The target is nitrogen regulation protein C from Alcaligenaceae, and the binder is a 118-residue nanobody, numbered sequentially rather than by an antibody scheme.

Target sequence: MKTNSFNKKQATEKHVKANKADEENKLTNKNRPFTMDLMTNREREIFLLIKKGLTSKECAIALDLSVRTVEVHRTNLIQKYNVKNIVELVFRINQEERIKNKHP

Starting design: QVQLVESGGGLVQAGGSLRLSCVVSGSFSLALKQGWYRQAPGKQRELVAAIIVGGILRYVDSVKGRFTISKDNAKKTVYLQMNSLKPEDTADYFCNLKLGGPSSEDVWGQGTQVTVSS

All structures and binding outcomes described here are computational estimates, and none has been measured.

The starting design meets a largely helical surface with all three CDR loops. In CDR1, Leu32 rests against target Leu54, Glu58 and Ile61, while Lys33 forms a salt bridge with target Asp64. In CDR2, Ile52 contacts target Ala62 and Leu63, Val53 meets target Leu54, and Ile56 lies against target Glu45. The binder's Arg58 pairs with that glutamate but also approaches the like-charged target Arg42. In CDR3, Lys98 leans on target Ile61, and Gly101 makes a backbone hydrogen bond to target Glu58.

Each candidate is made from, and compared with, the best design so far, called the parent. Changes are always in the binder.

## Candidate 1

Asparagine in place of Lys33, leucine in place of Ile52 and alanine in place of Ser104 together appear to impair predicted binding severely. The candidate cannot be placed reliably on the target. Asparagine lacks the charge that pairs with target Asp64, and leucine alters the shape presented to target Ala62 and Leu63, whereas Ser104 only grazes target Lys57 and Ile61. The contributions cannot be separated, and the starting design remains the parent.

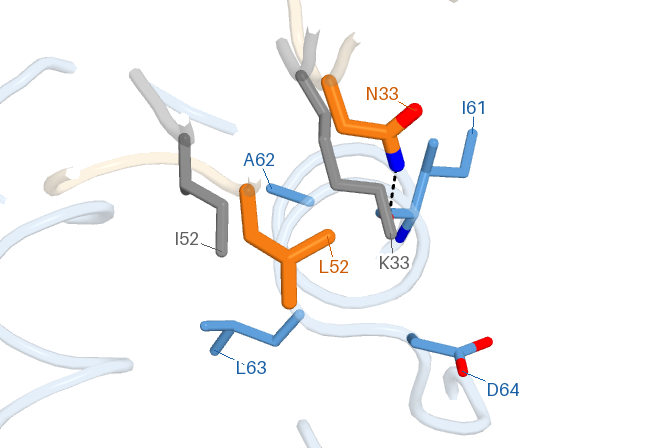
Leucine at 52 and asparagine at 33 near target Ile61, Ala62, Leu63 and Asp64, with old side chains gray, new ones orange and target residues blue. Only one of the repeated predictions is pictured each time, with dashes for its possible hydrogen bonds; the text counts only contacts that most of the models share.

## Candidate 2

Compared with the parent, the binder carrying phenylalanine in place of Lys98 shows a large loss of predicted affinity. No dependable binding arrangement emerges, and Lys98 stays. Although target Ile61 is hydrophobic, a rigid ring may be unable to fit where the slender, flexible lysine lies against it.

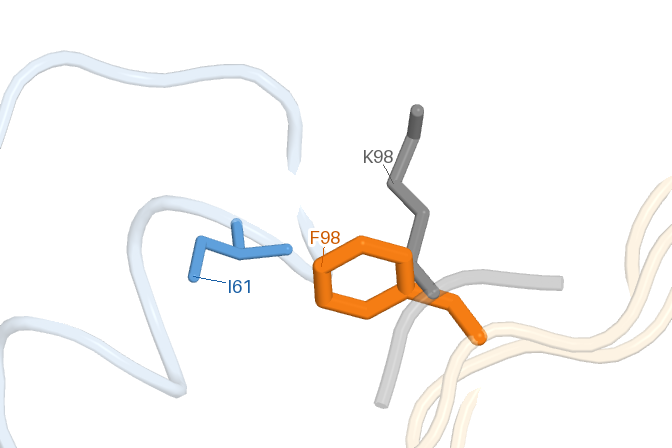
Phenylalanine in place of Lys98, beside target Ile61.

## Candidate 3

In silico, with glycine in place of Leu32, tyrosine in place of Ile56 and alanine in place of Gly101, affinity declines sharply and the binder's position becomes uncertain. Glycine removes a side chain that spans target Leu54, Glu58 and Ile61. Tyrosine adds bulk near target Glu45, and alanine could restrict the backbone that bonds to target Glu58. Any of these might be responsible, and none is retained.

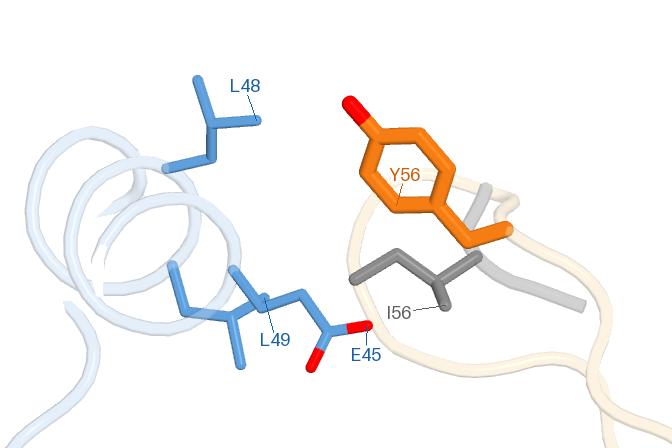
Tyrosine in place of Ile56 near target Glu45, Leu48 and Leu49, with the variant overlaid on the parent's pose.

## Candidate 4

Glycine in place of Ile56 does essentially nothing to predicted binding. The contact with target Glu45 disappears, as does that between binder Val53 and target Leu54, which suggests that neither contributes much here. A hydrocarbon side chain has little to offer a carboxylate. With no gain, the parent is unchanged.

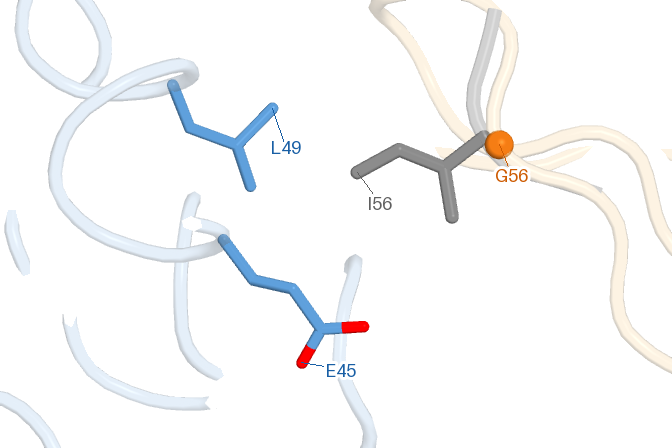
Glycine in place of Ile56, with target Glu45 and Leu49.

## Candidate 5

With alanine in place of Leu30, threonine in place of Val53 and serine in place of Arg58, computed affinity decreases steeply. The model finds no convincing complex, and the set is dropped. In the parent, Leu30 only brushes target Leu54 and Glu58. Threonine brings a hydroxyl to the nonpolar contact with target Leu54, and serine cannot form a salt bridge with target Glu45, but their separate costs are unresolved.

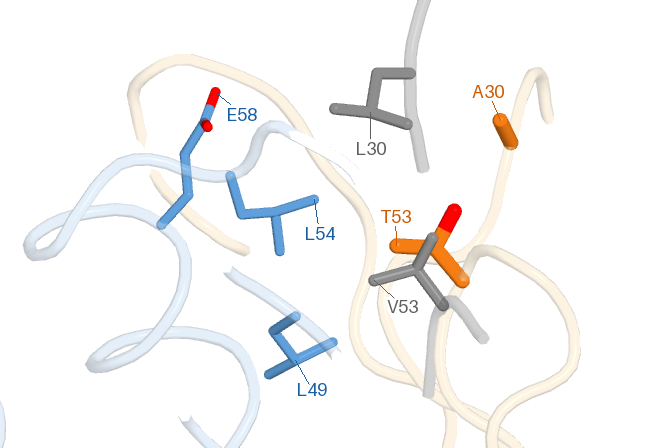
Threonine at 53 and alanine at 30, with target Leu49, Leu54 and Glu58.

## Candidate 6

Serine in place of Arg58, on its own, appears to impair predicted binding. Serine makes no lasting contact, so the salt bridge to target Glu45 is lost, and the one between binder Lys33 and target Asp64 goes too. These losses seem to outweigh any relief of repulsion from target Arg42, and arginine is kept. The decline is smaller than in candidate 5, implying a further cost from the other changes there.

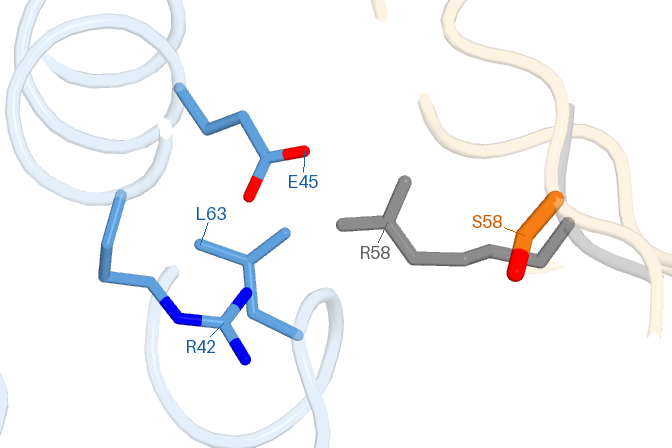
Serine in place of Arg58, with target Arg42, Glu45 and Leu63.

## Candidate 7

Relative to the parent, the binder carrying isoleucine in place of Ser104 shows a gain in predicted affinity. Where serine only skims target Lys57 and Ile61, isoleucine settles against Ile61. The larger, nonpolar side chain probably buries more of this hydrophobic surface. This candidate becomes the parent.

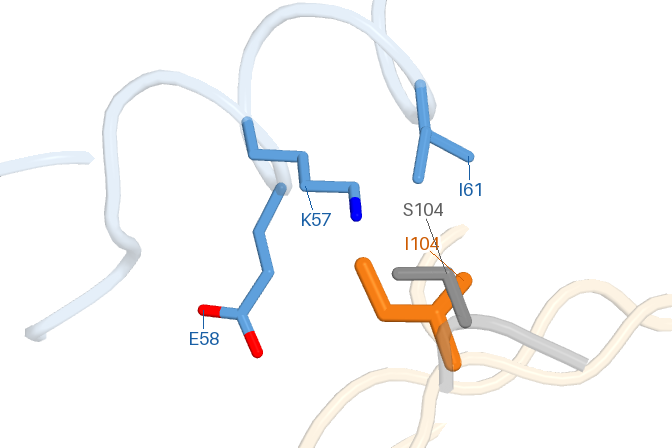
Isoleucine in place of Ser104, with target Lys57, Glu58 and Ile61.

## Candidate 8

In silico, the variant with leucine in place of Ile52 falls far below the parent in affinity. It has no well-defined position on the target, and Ile52 stays. The two residues are isomers, so in these surroundings the fit against target Ala62 and Leu63 may depend on where the side chain branches.

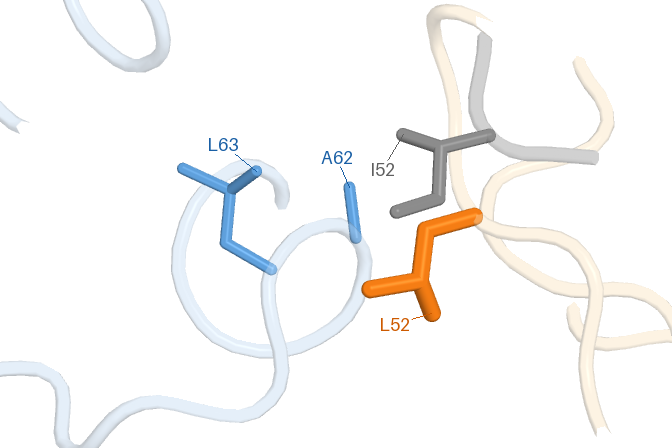
Leucine in place of Ile52, beside target Ala62 and Leu63.

## Candidate 9

The combined effect of lysine in place of Leu30, isoleucine in place of Gln34 and valine in place of Gly54 is to improve predicted binding. Glycine at 54 only just reaches target Lys52, whereas valine nestles against target Leu48, Leu49 and Lys52. Binder Val53 also gains contact with that lysine. Neither Lys30 nor Ile34 engages the target consistently, so covering the leucine patch is the likeliest explanation, although valine is not tested alone. All three changes pass into the new parent.

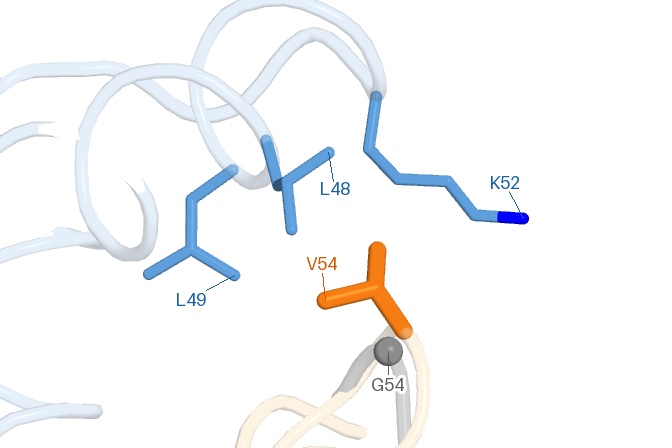
Valine in place of Gly54, with target Leu48, Leu49 and Lys52.

## Candidate 10

With leucine in place of Ile52 in this new parent, computed affinity decreases greatly. Isoleucine here contacts target Ala62, and leucine reaches both Ala62 and Leu63. The contacts therefore do not explain the loss. The change is not adopted.

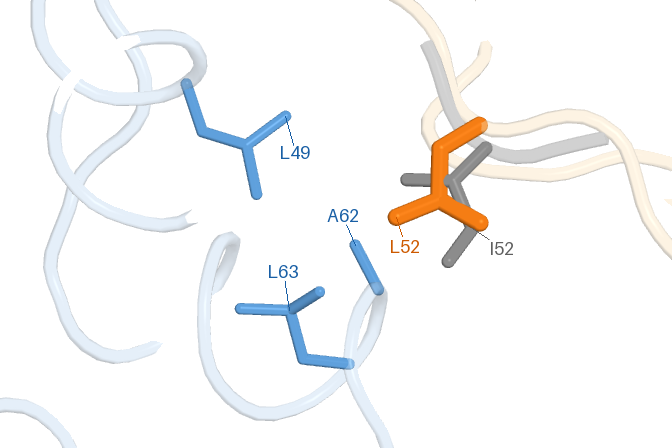
Leucine in place of Ile52, with target Leu49, Ala62 and Leu63.

## Candidate 11

Alanine in place of Lys33, leucine in place of Ile52 and asparagine in place of Ser103 appear to weaken predicted binding. In the parent, Lys33 lies against target Ala62, hydrogen-bonds to its backbone and pairs with target Asp64. Alanine keeps only a faint touch on Ala62. Leucine shifts to target Leu49 and Leu63, and position 103 remains out of steady contact.

Binder Lys30 gains a salt bridge with target Glu58, and binder Tyr37 meets and hydrogen-bonds to target Asp64, but these evidently do not compensate. The parent stands.

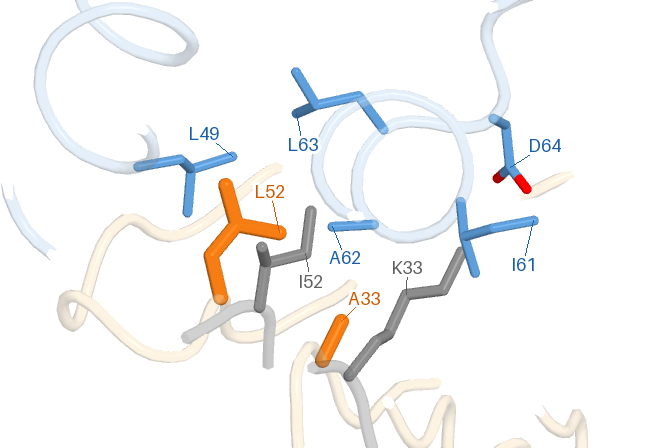
Leucine at 52 and alanine at 33, with target Leu49, Ile61, Ala62, Leu63 and Asp64.

## Candidate 12

In comparison to the parent, the binder carrying only alanine in place of Lys33 shows a loss of predicted affinity. The hydrogen bond to target Ala62 and the salt bridge to target Asp64 again vanish. Binder Lys30 pairs with target Glu58, and binder Ile52 and Ile56 reach target Leu49, yet these seem a poor substitute for the lysine's long, charged side chain. Lys33 is retained.

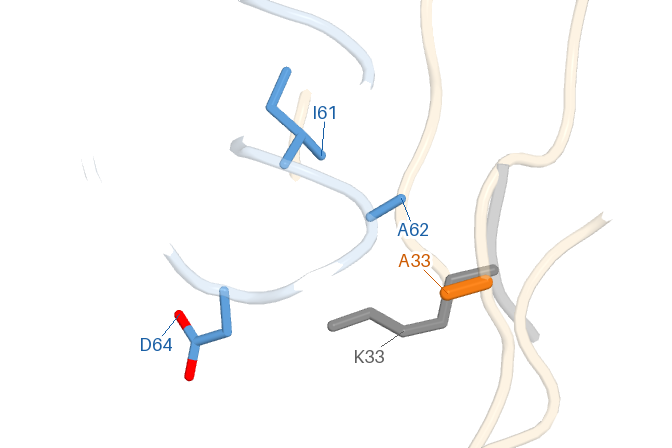
Alanine in place of Lys33, with target Ile61, Ala62 and Asp64.

## Candidate 13

In silico, with histidine in place of Lys33, leucine in place of Ile56 and threonine in place of Pro102, affinity declines by a wide margin. Histidine, shorter and mostly neutral, preserves the contact and hydrogen bond with target Ala62 but not the salt bridge with target Asp64. Leu56 still meets target Glu45, and position 102 has no persistent contact either way.

Binder Leu32 gains target Ala62, and binder Tyr37 bonds to target Asp64. However, binder Leu32 and Val53 both leave target Leu54, and Val53 also leaves target Lys52. The lost charge and looser packing may both contribute, and all three changes are discarded.

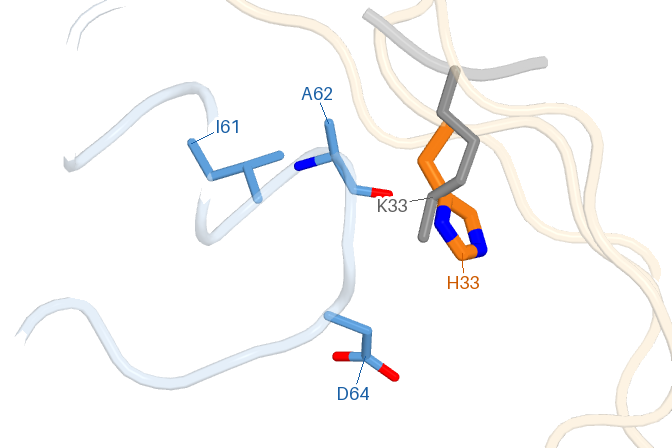
Histidine in place of Lys33, with target Ile61, Ala62 and Asp64.

## Candidate 14

What phenylalanine in place of Leu32, leucine in place of Ile52 and proline in place of Ile56 do to predicted binding is improve it. The ring retains contact with target Leu54, Glu58 and Ile61 and extends to Ala62. Leu52 meets target Ala62 as isoleucine does, while Pro56 gives up target Glu45. Binder Arg58 now lies against target Leu63 and hydrogen-bonds to its backbone, binder Ile104 gains target Glu58, and binder Val53 loses target Leu54.

Since leucine at 52 alone is strongly unfavorable, its new companions presumably help accommodate it. The three changes are carried forward together.

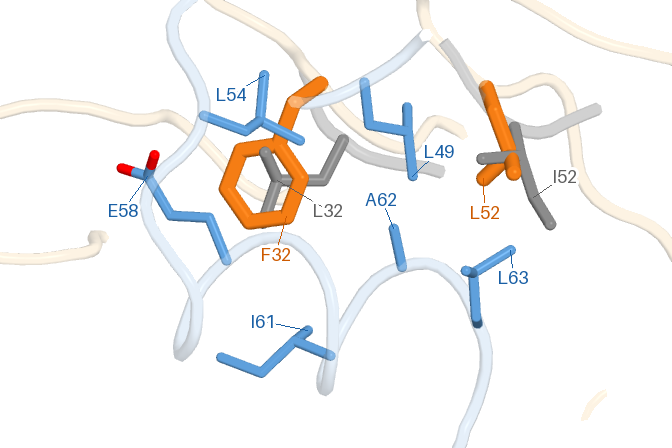
Phenylalanine at 32 and leucine at 52, with target Leu49, Leu54, Glu58, Ile61, Ala62 and Leu63.

## Candidate 15

With proline in place of Phe32, leucine in place of Lys33 and alanine in place of Val54, computed affinity decreases drastically, and no trustworthy complex is obtained. Proline removes the ring and constrains CDR1. Leucine cannot reproduce the lysine's bonds to target Asp64 and the backbone of target Ile61 and Ala62, and alanine offers less surface to target Leu48, Leu49 and Lys52. The loss cannot be assigned to one change, and the parent is kept.

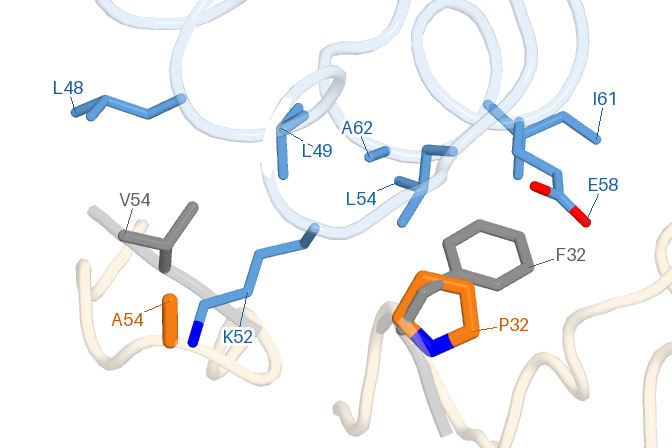
Proline at 32 and alanine at 54, overlaid on the parent's pose, with target Leu48, Leu49, Lys52, Leu54, Glu58, Ile61 and Ala62.

## Candidate 16

Leucine in place of Phe32 appears to impair predicted binding profoundly, leaving the binder without a clear position. Leucine serves at this site in earlier parents, but alongside Leu52 and Pro56 the broader ring seems necessary to cover target Leu54, Glu58, Ile61 and Ala62. Phe32 is retained.

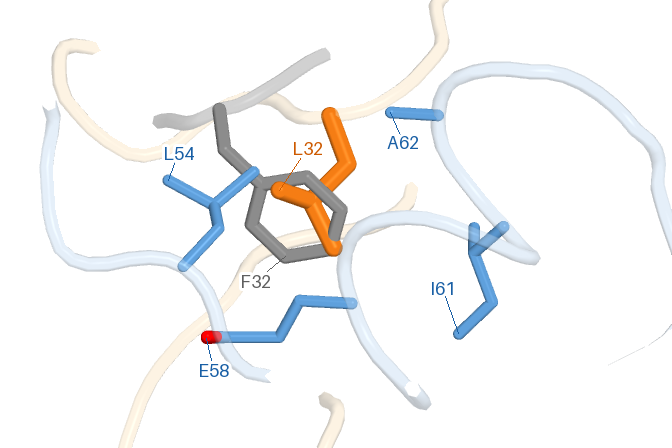
Leucine in place of Phe32, with target Leu54, Glu58, Ile61 and Ala62.

## Final design and target preferences

The best design is candidate 14, which has a confidently modelled interface and far better predicted binding than the start. It carries Lys30, Phe32, Ile34, Leu52, Val54, Pro56 and Ile104.

Final sequence: QVQLVESGGGLVQAGGSLRLSCVVSGSFSKAFKIGWYRQAPGKQRELVAAILVVGPLRYVDSVKGRFTISKDNAKKTVYLQMNSLKPEDTADYFCNLKLGGPSIEDVWGQGTQVTVSS

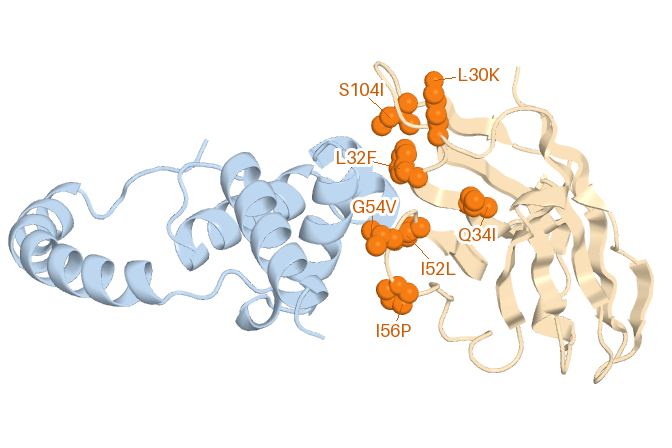
The final complex, with the target pale blue, the binder pale orange and side chains that differ from the start as orange spheres.

The predictions favor nonpolar coverage of the target's helical face. Binder position 32 prefers phenylalanine in the final setting, spanning target Leu54, Glu58, Ile61 and Ala62. Position 104 favors a hydrophobic side chain such as isoleucine against target Ile61. Valine at 54 appears to suit target Leu48, Leu49 and Lys52, with binder Val53 alongside, though its benefit is seen only in combination.

They also favor keeping the binder's long, basic residues. Lys33 links target Asp64 with the backbone of Ile61 and Ala62, and Lys98 lies along target Ile61. Arg58 pairs with target Glu45 at the start and engages target Leu63 in the final design. Binder Gly101 retains its backbone bond to target Glu58, whereas the side-chain contact at 56 seems dispensable.

The predictions argue against shortening Lys33 or Arg58 to small neutral residues, placing phenylalanine at 98, or treating leucine and isoleucine as interchangeable at 52. Leucine there features in an improved design only with Phe32 and Pro56, so these positions are best considered together.